A single tyrosine, set among phenylalanines, marks this helical site on the ribosome-associated translation inhibitor RaiA from Planctomycetota. The binder is an 80-residue miniprotein that lays two helices against it. All structures and outcomes here come from a prediction model, and real binding may differ.

Target: MEIVITAIHSEISSSVKSYARDKVSRLDKYFDKAKKTNVNIHAEPGNYDVELICNANHHTFTVNVHTKESVQEAIDLAVDKMSTQLKRSKGKLKGHKGKERRKKLAKDIKRVTQRLQKLEMVARKLEKEVGDDGFFNKYEEFFEAADEAK

Starting binder: SDPGMSPEEKEEERRKRRELRAYLRINRSLAAVLKEDFRAVFRKLLRKNPGSKAEADIRRRRRSLMKEVGDVQLDLKDIQ

Structure prediction before any mutation:
Amino acid sequence: MEIVITAIHSEISSSVKSYARDKVSRLDKYFDKAKKTNVNIHAEPGNYDVELICNANHHTFTVNVHTKESVQEAIDLAVDKMSTQLKRSKGKLKGHKGKERRKKLAKDIKRVTQRLQKLEMVARKLEKEVGDDGFFNKYEEFFEAADEAK
Amino acid sequence: SDPGMSPEEKEEERRKRRELRAYLRINRSLAAVLKEDFRAVFRKLLRKNPGSKAEADIRRRRRSLMKEVGDVQLDLKDIQ
Repeated sequence: MEIVITAIHSEISSSVKSYARDKVSRLDKYFDKAKKTNVNIHAEPGNYDVELICNANHHTFTVNVHTKESVQEAIDLAVDKMSTQLKRSKGKLKGHKGKERRKKLAKDIKRVTQRLQKLEMVARKLEKEVGDDGFFNKYEEFFEAADEAK
Repeated sequence: SDPGMSPEEKEEERRKRRELRAYLRINRSLAAVLKEDFRAVFRKLLRKNPGSKAEADIRRRRRSLMKEVGDVQLDLKDIQ
């Protein structure tokens, strides 16, 4: 992930840039296709603003925080807020994939069980050819169990 | 502003998947039982129909049907 740190209408020390780079780099674990995070910092005594703009998961995520305490606190708050948004986005994508897998599962089951139903019909015809009633009667137990599983 | 799935929605999806997998498991069992029953019925057909012409036809039908039910059984096992 590329991290670009920009001072906005202020000067920031190399130690602040290093702190920001370290904290923002921790967001890497939430990115599947992350390319870039822009970190915009305004730091004056009693007035610290941090903006994070992250391009990840086919979306752009933006957070803004303000604090009077320190630039490090603003960075920490911004990273925490971004982490929460990225976790929610990842959970939503995971939920969507789960829904797609369920729909595929249902479709595959329907397709194959339709073939199985046709084979059951063949079995009933063969029962008549053999002339042995009750040969295939045990299938009612499976149909009852299948209905109960629904 | 599209929120993620709620805990209730996630649980409902999990429940639906569990139901489908239970249904799949029952149908796998049905396929296995049906396959064994086809074997048994063709044994009876061969016993009741002696003679080279009838026997050959019954063996051809058995081969085709046993392949088809076997393919269904494998397809059911391959469903994830």

Each round makes substitutions in the incumbent, the best binder so far.

Problem: What follows from Leu24Phe + Asp37Glu + Phe38Ala, all in the binder's first helix? Leu24 touches target Ile109, Asp37 bonds to target Lys138 and Tyr139, and Phe38 covers target Leu119, Val122, Ala123 and Leu126.

Solution: Computed binding goes down sharply, and the variant cannot be placed reliably on the target. Stripping a large ring from a hydrophobic patch is a plausible cause, though the other substitutions may contribute.

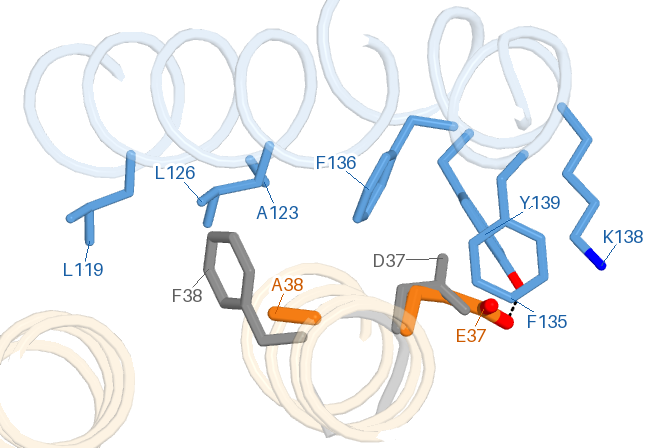
Asp37Glu and Phe38Ala near target Leu119, Leu126, Lys138 and Tyr139, with old side chains gray, new ones orange and target residues blue. Dashes in these pictures mark polar contacts in a single prediction; some don't hold up in repeat predictions, and the text doesn't count them.

Problem: How does Phe38Tyr + Lys44Asn + Lys48Ile fare? Phe38 lies on that same patch, Lys44 pairs with target Asp132, and Lys48 hydrogen-bonds to the backbone of target Val130.

Solution: It scores level with the incumbent, which stays. Tyr38 keeps most of the packing and hydrogen-bonds to the backbone of target Leu119. Both lysine bonds vanish, so they seem dispensable or compensated.

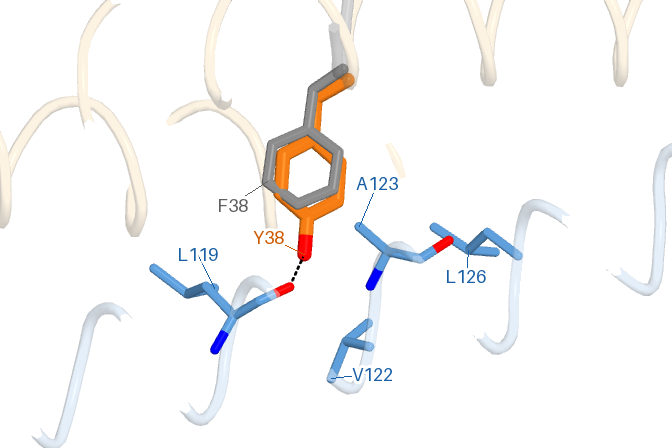
Phe38Tyr with target Leu119, Val122, Ala123 and Leu126.

Problem: What about Arg17Tyr + Val72Ile? Arg17 leans on target Arg102, while Val72, in the second helix, meets target Arg115, Leu116 and Leu119.

Solution: Predicted binding hardly moves. Tyr17 adds a hydrogen bond to target Arg101 and Ile72 keeps the valine's partners, but some packing is lost elsewhere, perhaps cancelling any gain.

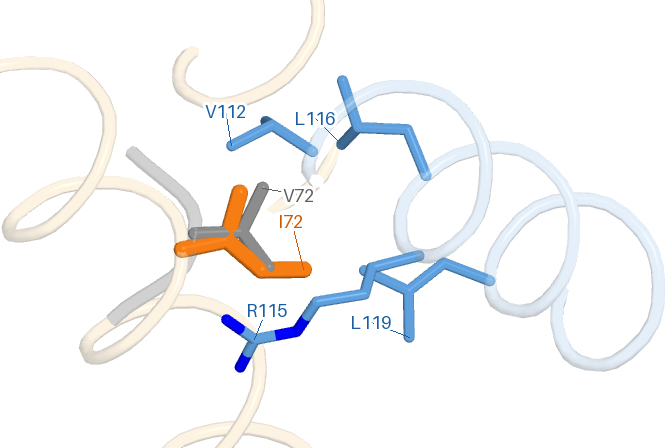
Val72Ile beside target Val112, Arg115, Leu116 and Leu119.

Problem: What does Leu20Gly + Ala31Glu + Leu76Glu do? Leu20 rests on target Leu105, Ala106 and Ile109, Ala31 on target Leu116, and Leu76 on target Val112.

Solution: The variant is predicted to bind worse. The binder shifts, Gly20 only grazes the surface, Glu31 meets target Leu119, and Glu76 has no stable partner. Glycine and charged side chains probably cover this nonpolar stripe poorly, and glycine may also loosen the helix.

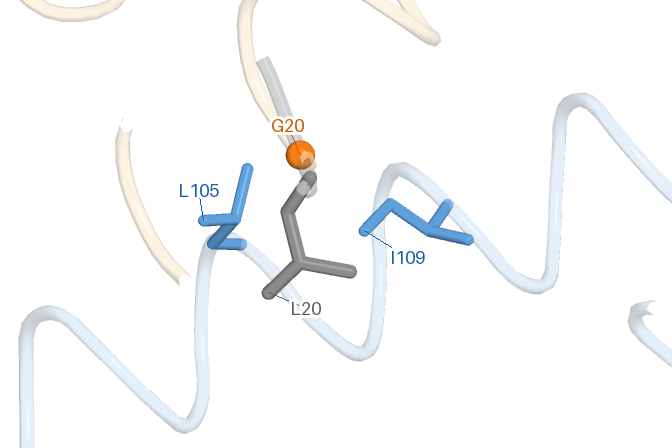
Leu20Gly near target Leu105 and Ile109, with the old binder overlaid on the new pose.

Problem: Where does Arg17His + Val41Trp land? Arg17 contacts target Arg102, and Val41, late in the first helix, contacts target Leu126 and Phe135.

Solution: It roughly ties in silico and is set aside. Trp41 reaches further, to target Glu127, Asp132 and Phe136, and His17 bonds to the backbone of target Gly98. Packing on target Ala146 is lost, which may offset the broader contact.

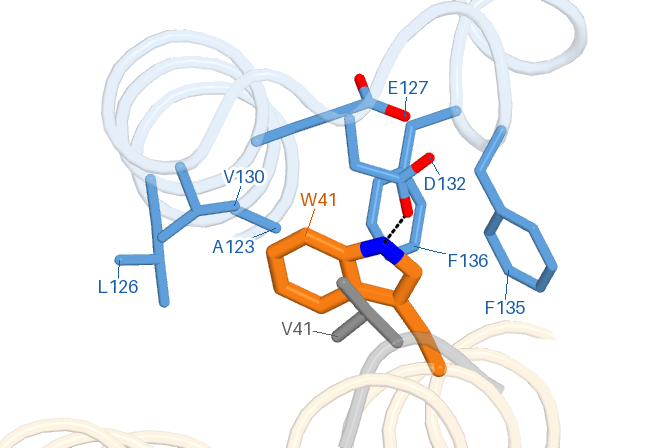
Val41Trp among target Leu126, Asp132, Phe135 and Phe136.

Problem: What is the effect of Asn27Val + Lys44Ile? Asn27 sits against target Thr113 and Leu116, while Lys44 touches target Val130 and forms a salt bridge with target Asp132.

Solution: Computed binding is essentially unchanged. Val27 only brushes its neighbours, and Ile44 keeps target Val130 without the salt bridge, again suggesting that this charge pair matters little.

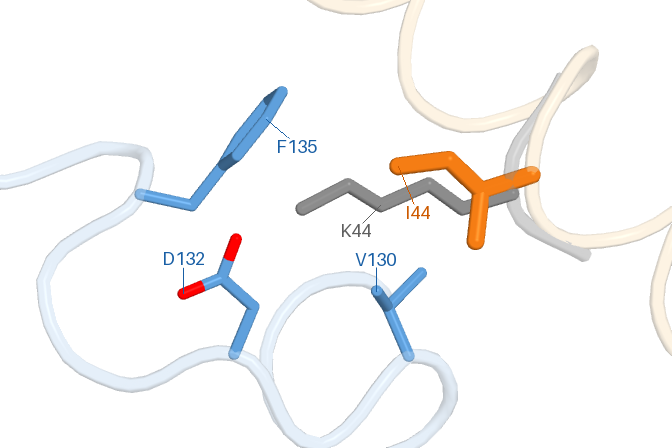
Lys44Ile with target Val130, Asp132 and Phe135.

Problem: How does Phe38Ile + Pro50Ala + Ala54Glu compare? Phe38 spans the target patch from Leu119 to Leu126, whereas Pro50 in the connecting loop and Ala54 in the second helix make no lasting contact.

Solution: It scores neither clearly above nor below the incumbent. Ile38 holds only target Ala123, while binder Leu34 picks up target Leu116 and Phe136. A sizeable hydrophobic side chain apparently suffices at 38, even without a ring.

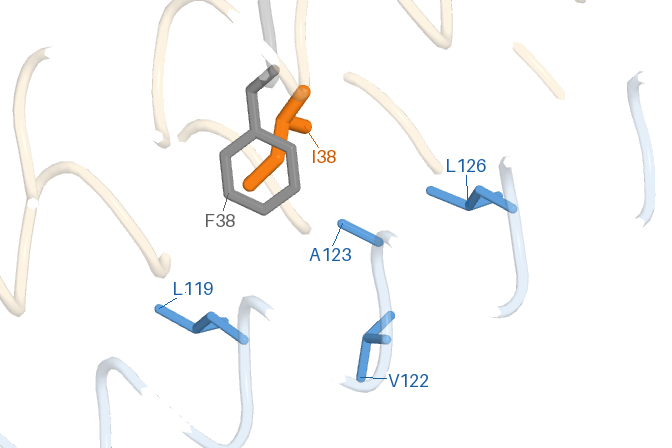
Phe38Ile facing target Leu119, Val122, Ala123 and Leu126.

Problem: What happens with Pro3Glu + Met5Glu, in the binder's opening loop? Pro3 has no regular partner, and Met5 lies on target Gly95.

Solution: The prediction holds steady. Glu3 skims target Arg88 and Glu5 skims target Gly95, so these positions probably contribute little.

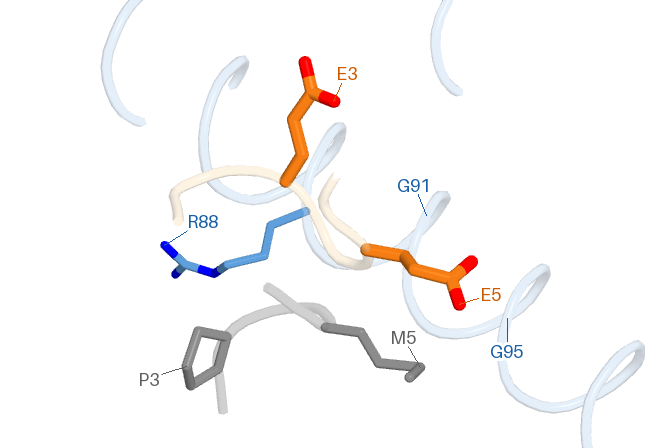
Pro3Glu and Met5Glu near target Arg88, Gly91 and Gly95.

Problem: What comes of lengthening two acids, Asp37Glu + Asp75Glu? Asp37 bonds to target Lys138 and Tyr139, and Asp75 pairs with target Arg115.

Solution: Modelled binding is about the same, leaving the starting design as incumbent. Glu37 loses both bonds and nears the like charge of target Glu127, while Glu75 adds a salt bridge to target Arg111. The two effects may balance.

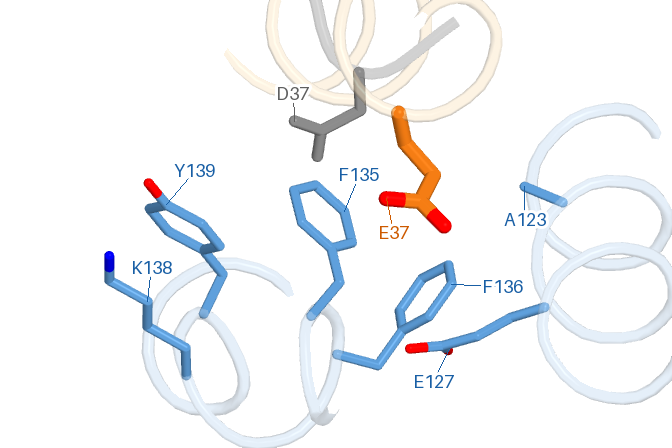
Asp37Glu with target Glu127, Phe135, Lys138 and Tyr139.

Problem: How does Lys16Leu + Tyr23Leu + Leu45Lys perform? Lys16 sits beside the similarly positive target Arg102, Tyr23 touches target Ile109, Ala146 and Lys150, and Leu45 touches target Glu129 and Val130.

Solution: The trio is predicted to boost binding and is carried forward. In a shifted pose, Leu16 packs against target Arg102, Leu105, Ala106 and Ile109, Leu23 settles among target Ile109, Val112, Thr113, Leu116 and Phe143, and Lys45 pairs with target Asp132. Less repulsion and a better nonpolar fit are likely reasons, but no single substitution can be credited.

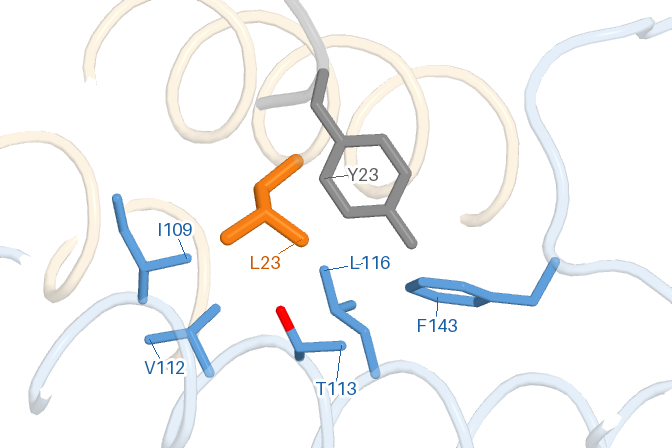
Tyr23Leu among target Ile109, Val112, Leu116 and Phe143, with the old binder overlaid on the new pose.

Problem: What does Glu12Tyr + Glu19Ser do to the new incumbent? Glu12 lightly contacts target Arg102, and Glu19 lies against target Ile109.

Solution: The variant underperforms badly in silico. It adopts a different pose, with Tyr12 on target Arg102 and Ser19 out of stable contact. Removing two acids may weaken attraction to this basic stretch of the target.

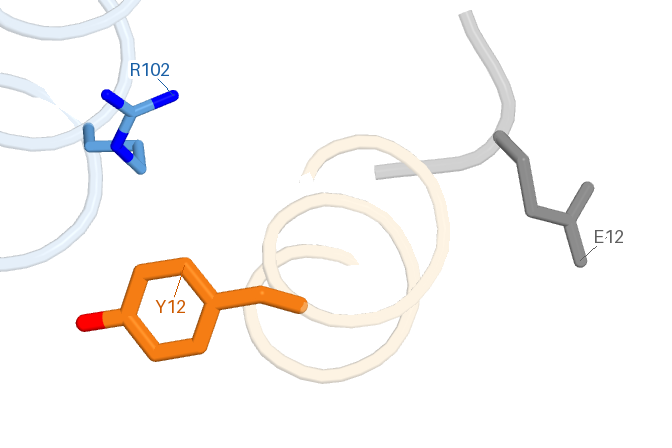
Glu12Tyr beside target Arg102, with the old binder superposed on the new pose.

Problem: And Glu12Arg + Val33Ala + Phe38Asp? Glu12 grazes target Arg102, Val33 meets the target's Phe135, Phe136, Tyr139 and Phe142, and Phe38 now meets target Leu126, Glu127 and Phe135.

Solution: It scores far below the incumbent, and no trustworthy pose emerges. Plausible causes are an acid on a hydrophobic patch, thinner cover for the aromatic cluster, and one arginine facing another.

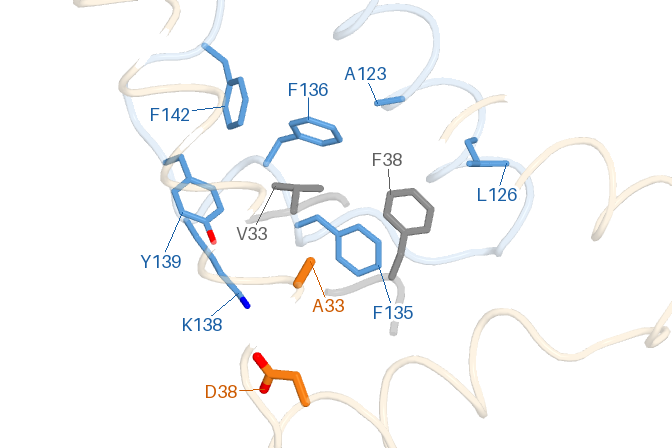
Phe38Asp and Val33Ala near target Leu126, Phe135, Tyr139 and Phe142, with the variant laid onto the earlier pose.

Problem: What results from Leu16Trp + Arg62Met? Leu16 contacts target Arg102, Leu105, Ala106 and Ile109, and Arg62, in the second helix, just reaches target Leu126.

Solution: The pair is predicted to diminish binding greatly. Trp16 keeps its nonpolar partners but loses target Arg102, and Met62 rests on target Leu126. Other binder residues lose contacts with target Tyr139, Phe142 and Phe143, so the bulky indole may disturb packing further along the helix.

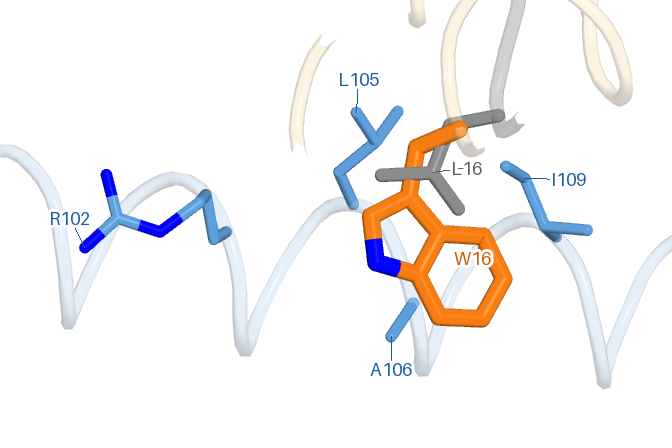
Leu16Trp with target Arg102, Leu105, Ala106 and Ile109.

Problem: How does Asp71Glu + Gln80Asn turn out? Asp71, in the second helix, brushes target Arg115, and the terminal Gln80 has no lasting partner.

Solution: Computed binding goes up, making this the incumbent. Neither new residue holds the target, but the pose shifts, bringing binder Glu12, Glu19 and Leu20 against target Arg102, Lys150 and Asp108, respectively. Contacts at the substituted positions do not explain the gain.

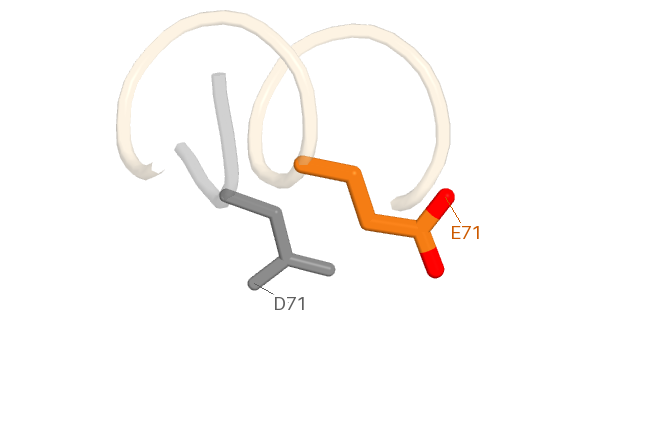
Asp71Glu, with the old binder overlaid on the new pose and no target residue near enough to draw.

Problem: What follows from Glu9Tyr + Glu19Lys + Leu76Lys? Glu9 forms a salt bridge with target Arg102, Glu19 touches target Ile109 and Lys150, and Leu76 touches target Val112 and Arg115.

Solution: This design is predicted to bind worse and is dropped. Tyr9 keeps contact but loses the salt bridge, Lys19 lies beside target Lys150, and Lys76 disengages. Added positive charge near basic target residues and lost leucine packing could both be responsible.

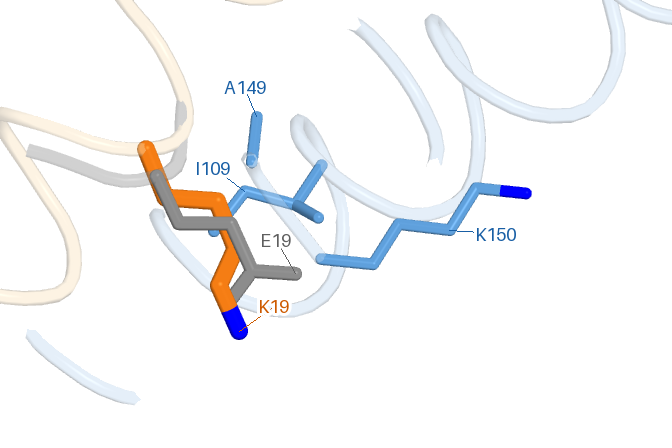
Glu19Lys near target Ile109, Ala149 and Lys150.

Problem: Where does Gly4Leu + Leu20Ile land? Gly4, in the opening loop, skims target Gly91, Lys94 and Gly95, and Leu20 rests on target Asp108 and Ile109.

Solution: In silico it underperforms by a wide margin. Leu4 meets target Lys94, Ile20 trades target Asp108 for Leu105, and the shifted binder loses contacts with target Ala146 and Lys150. A beta-branched side chain may sit poorly at 20, or the loop may need glycine's flexibility.

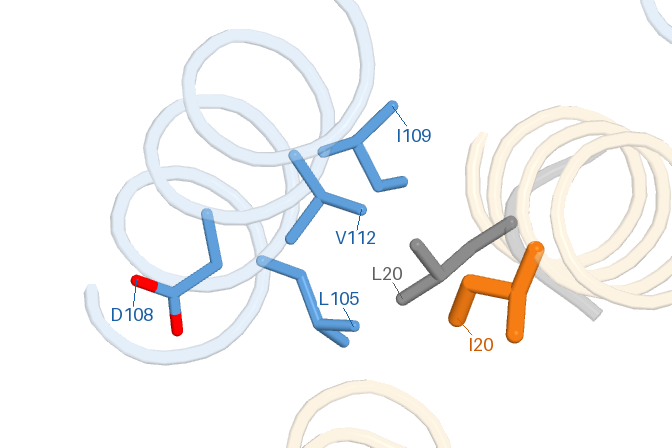
Leu20Ile with target Leu105, Asp108, Ile109 and Val112.

The best design overall carries Lys16Leu + Tyr23Leu + Leu45Lys + Asp71Glu + Gln80Asn. It scores far above the start and has a confidently predicted interface.

Final binder: SDPGMSPEEKEEERRLRRELRALLRINRSLAAVLKEDFRAVFRKKLRKNPGSKAEADIRRRRRSLMKEVGEVQLDLKDIN

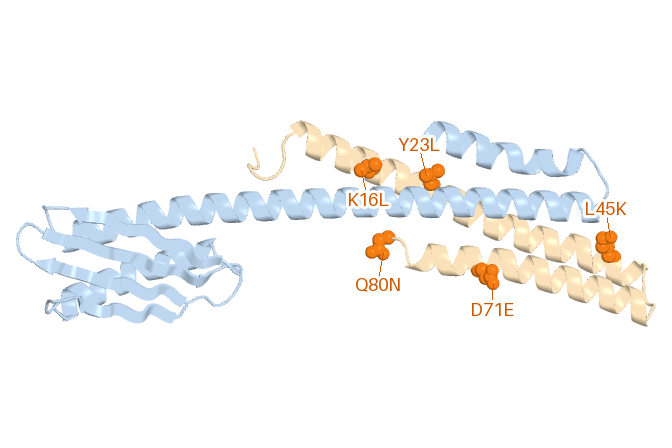
The final complex, with the target pale blue, the binder pale orange and the side chains changed from the start as orange spheres.

The predictions favor a long nonpolar helical face with charged edges. Binder leucines 16, 20 and 23 follow the target from Leu105 to Val112, while binder Ile26, Leu30, Val33 and Leu34 cover the region around target Tyr139 and Phe142. Position 38 appears to need a substantial, largely hydrophobic side chain, with phenylalanine, tyrosine and isoleucine all tolerated. On the second helix, Val72 and Leu76 extend the face. At the edges, the favored binder keeps acids at 9, 12, 13 and 19 near target Arg101, Arg102 and Lys150, an acid at 75 for target Arg111 and Arg115, and Lys45 and Arg61 opposite target Glu129.

The predictions disfavor designs with alanine or aspartate at 38, tryptophan at 16, glycine or isoleucine at 20, a charge at 76, or the loss of acids at 9, 12 and 19. Each of these arrives with other substitutions, so its individual cost remains an inference.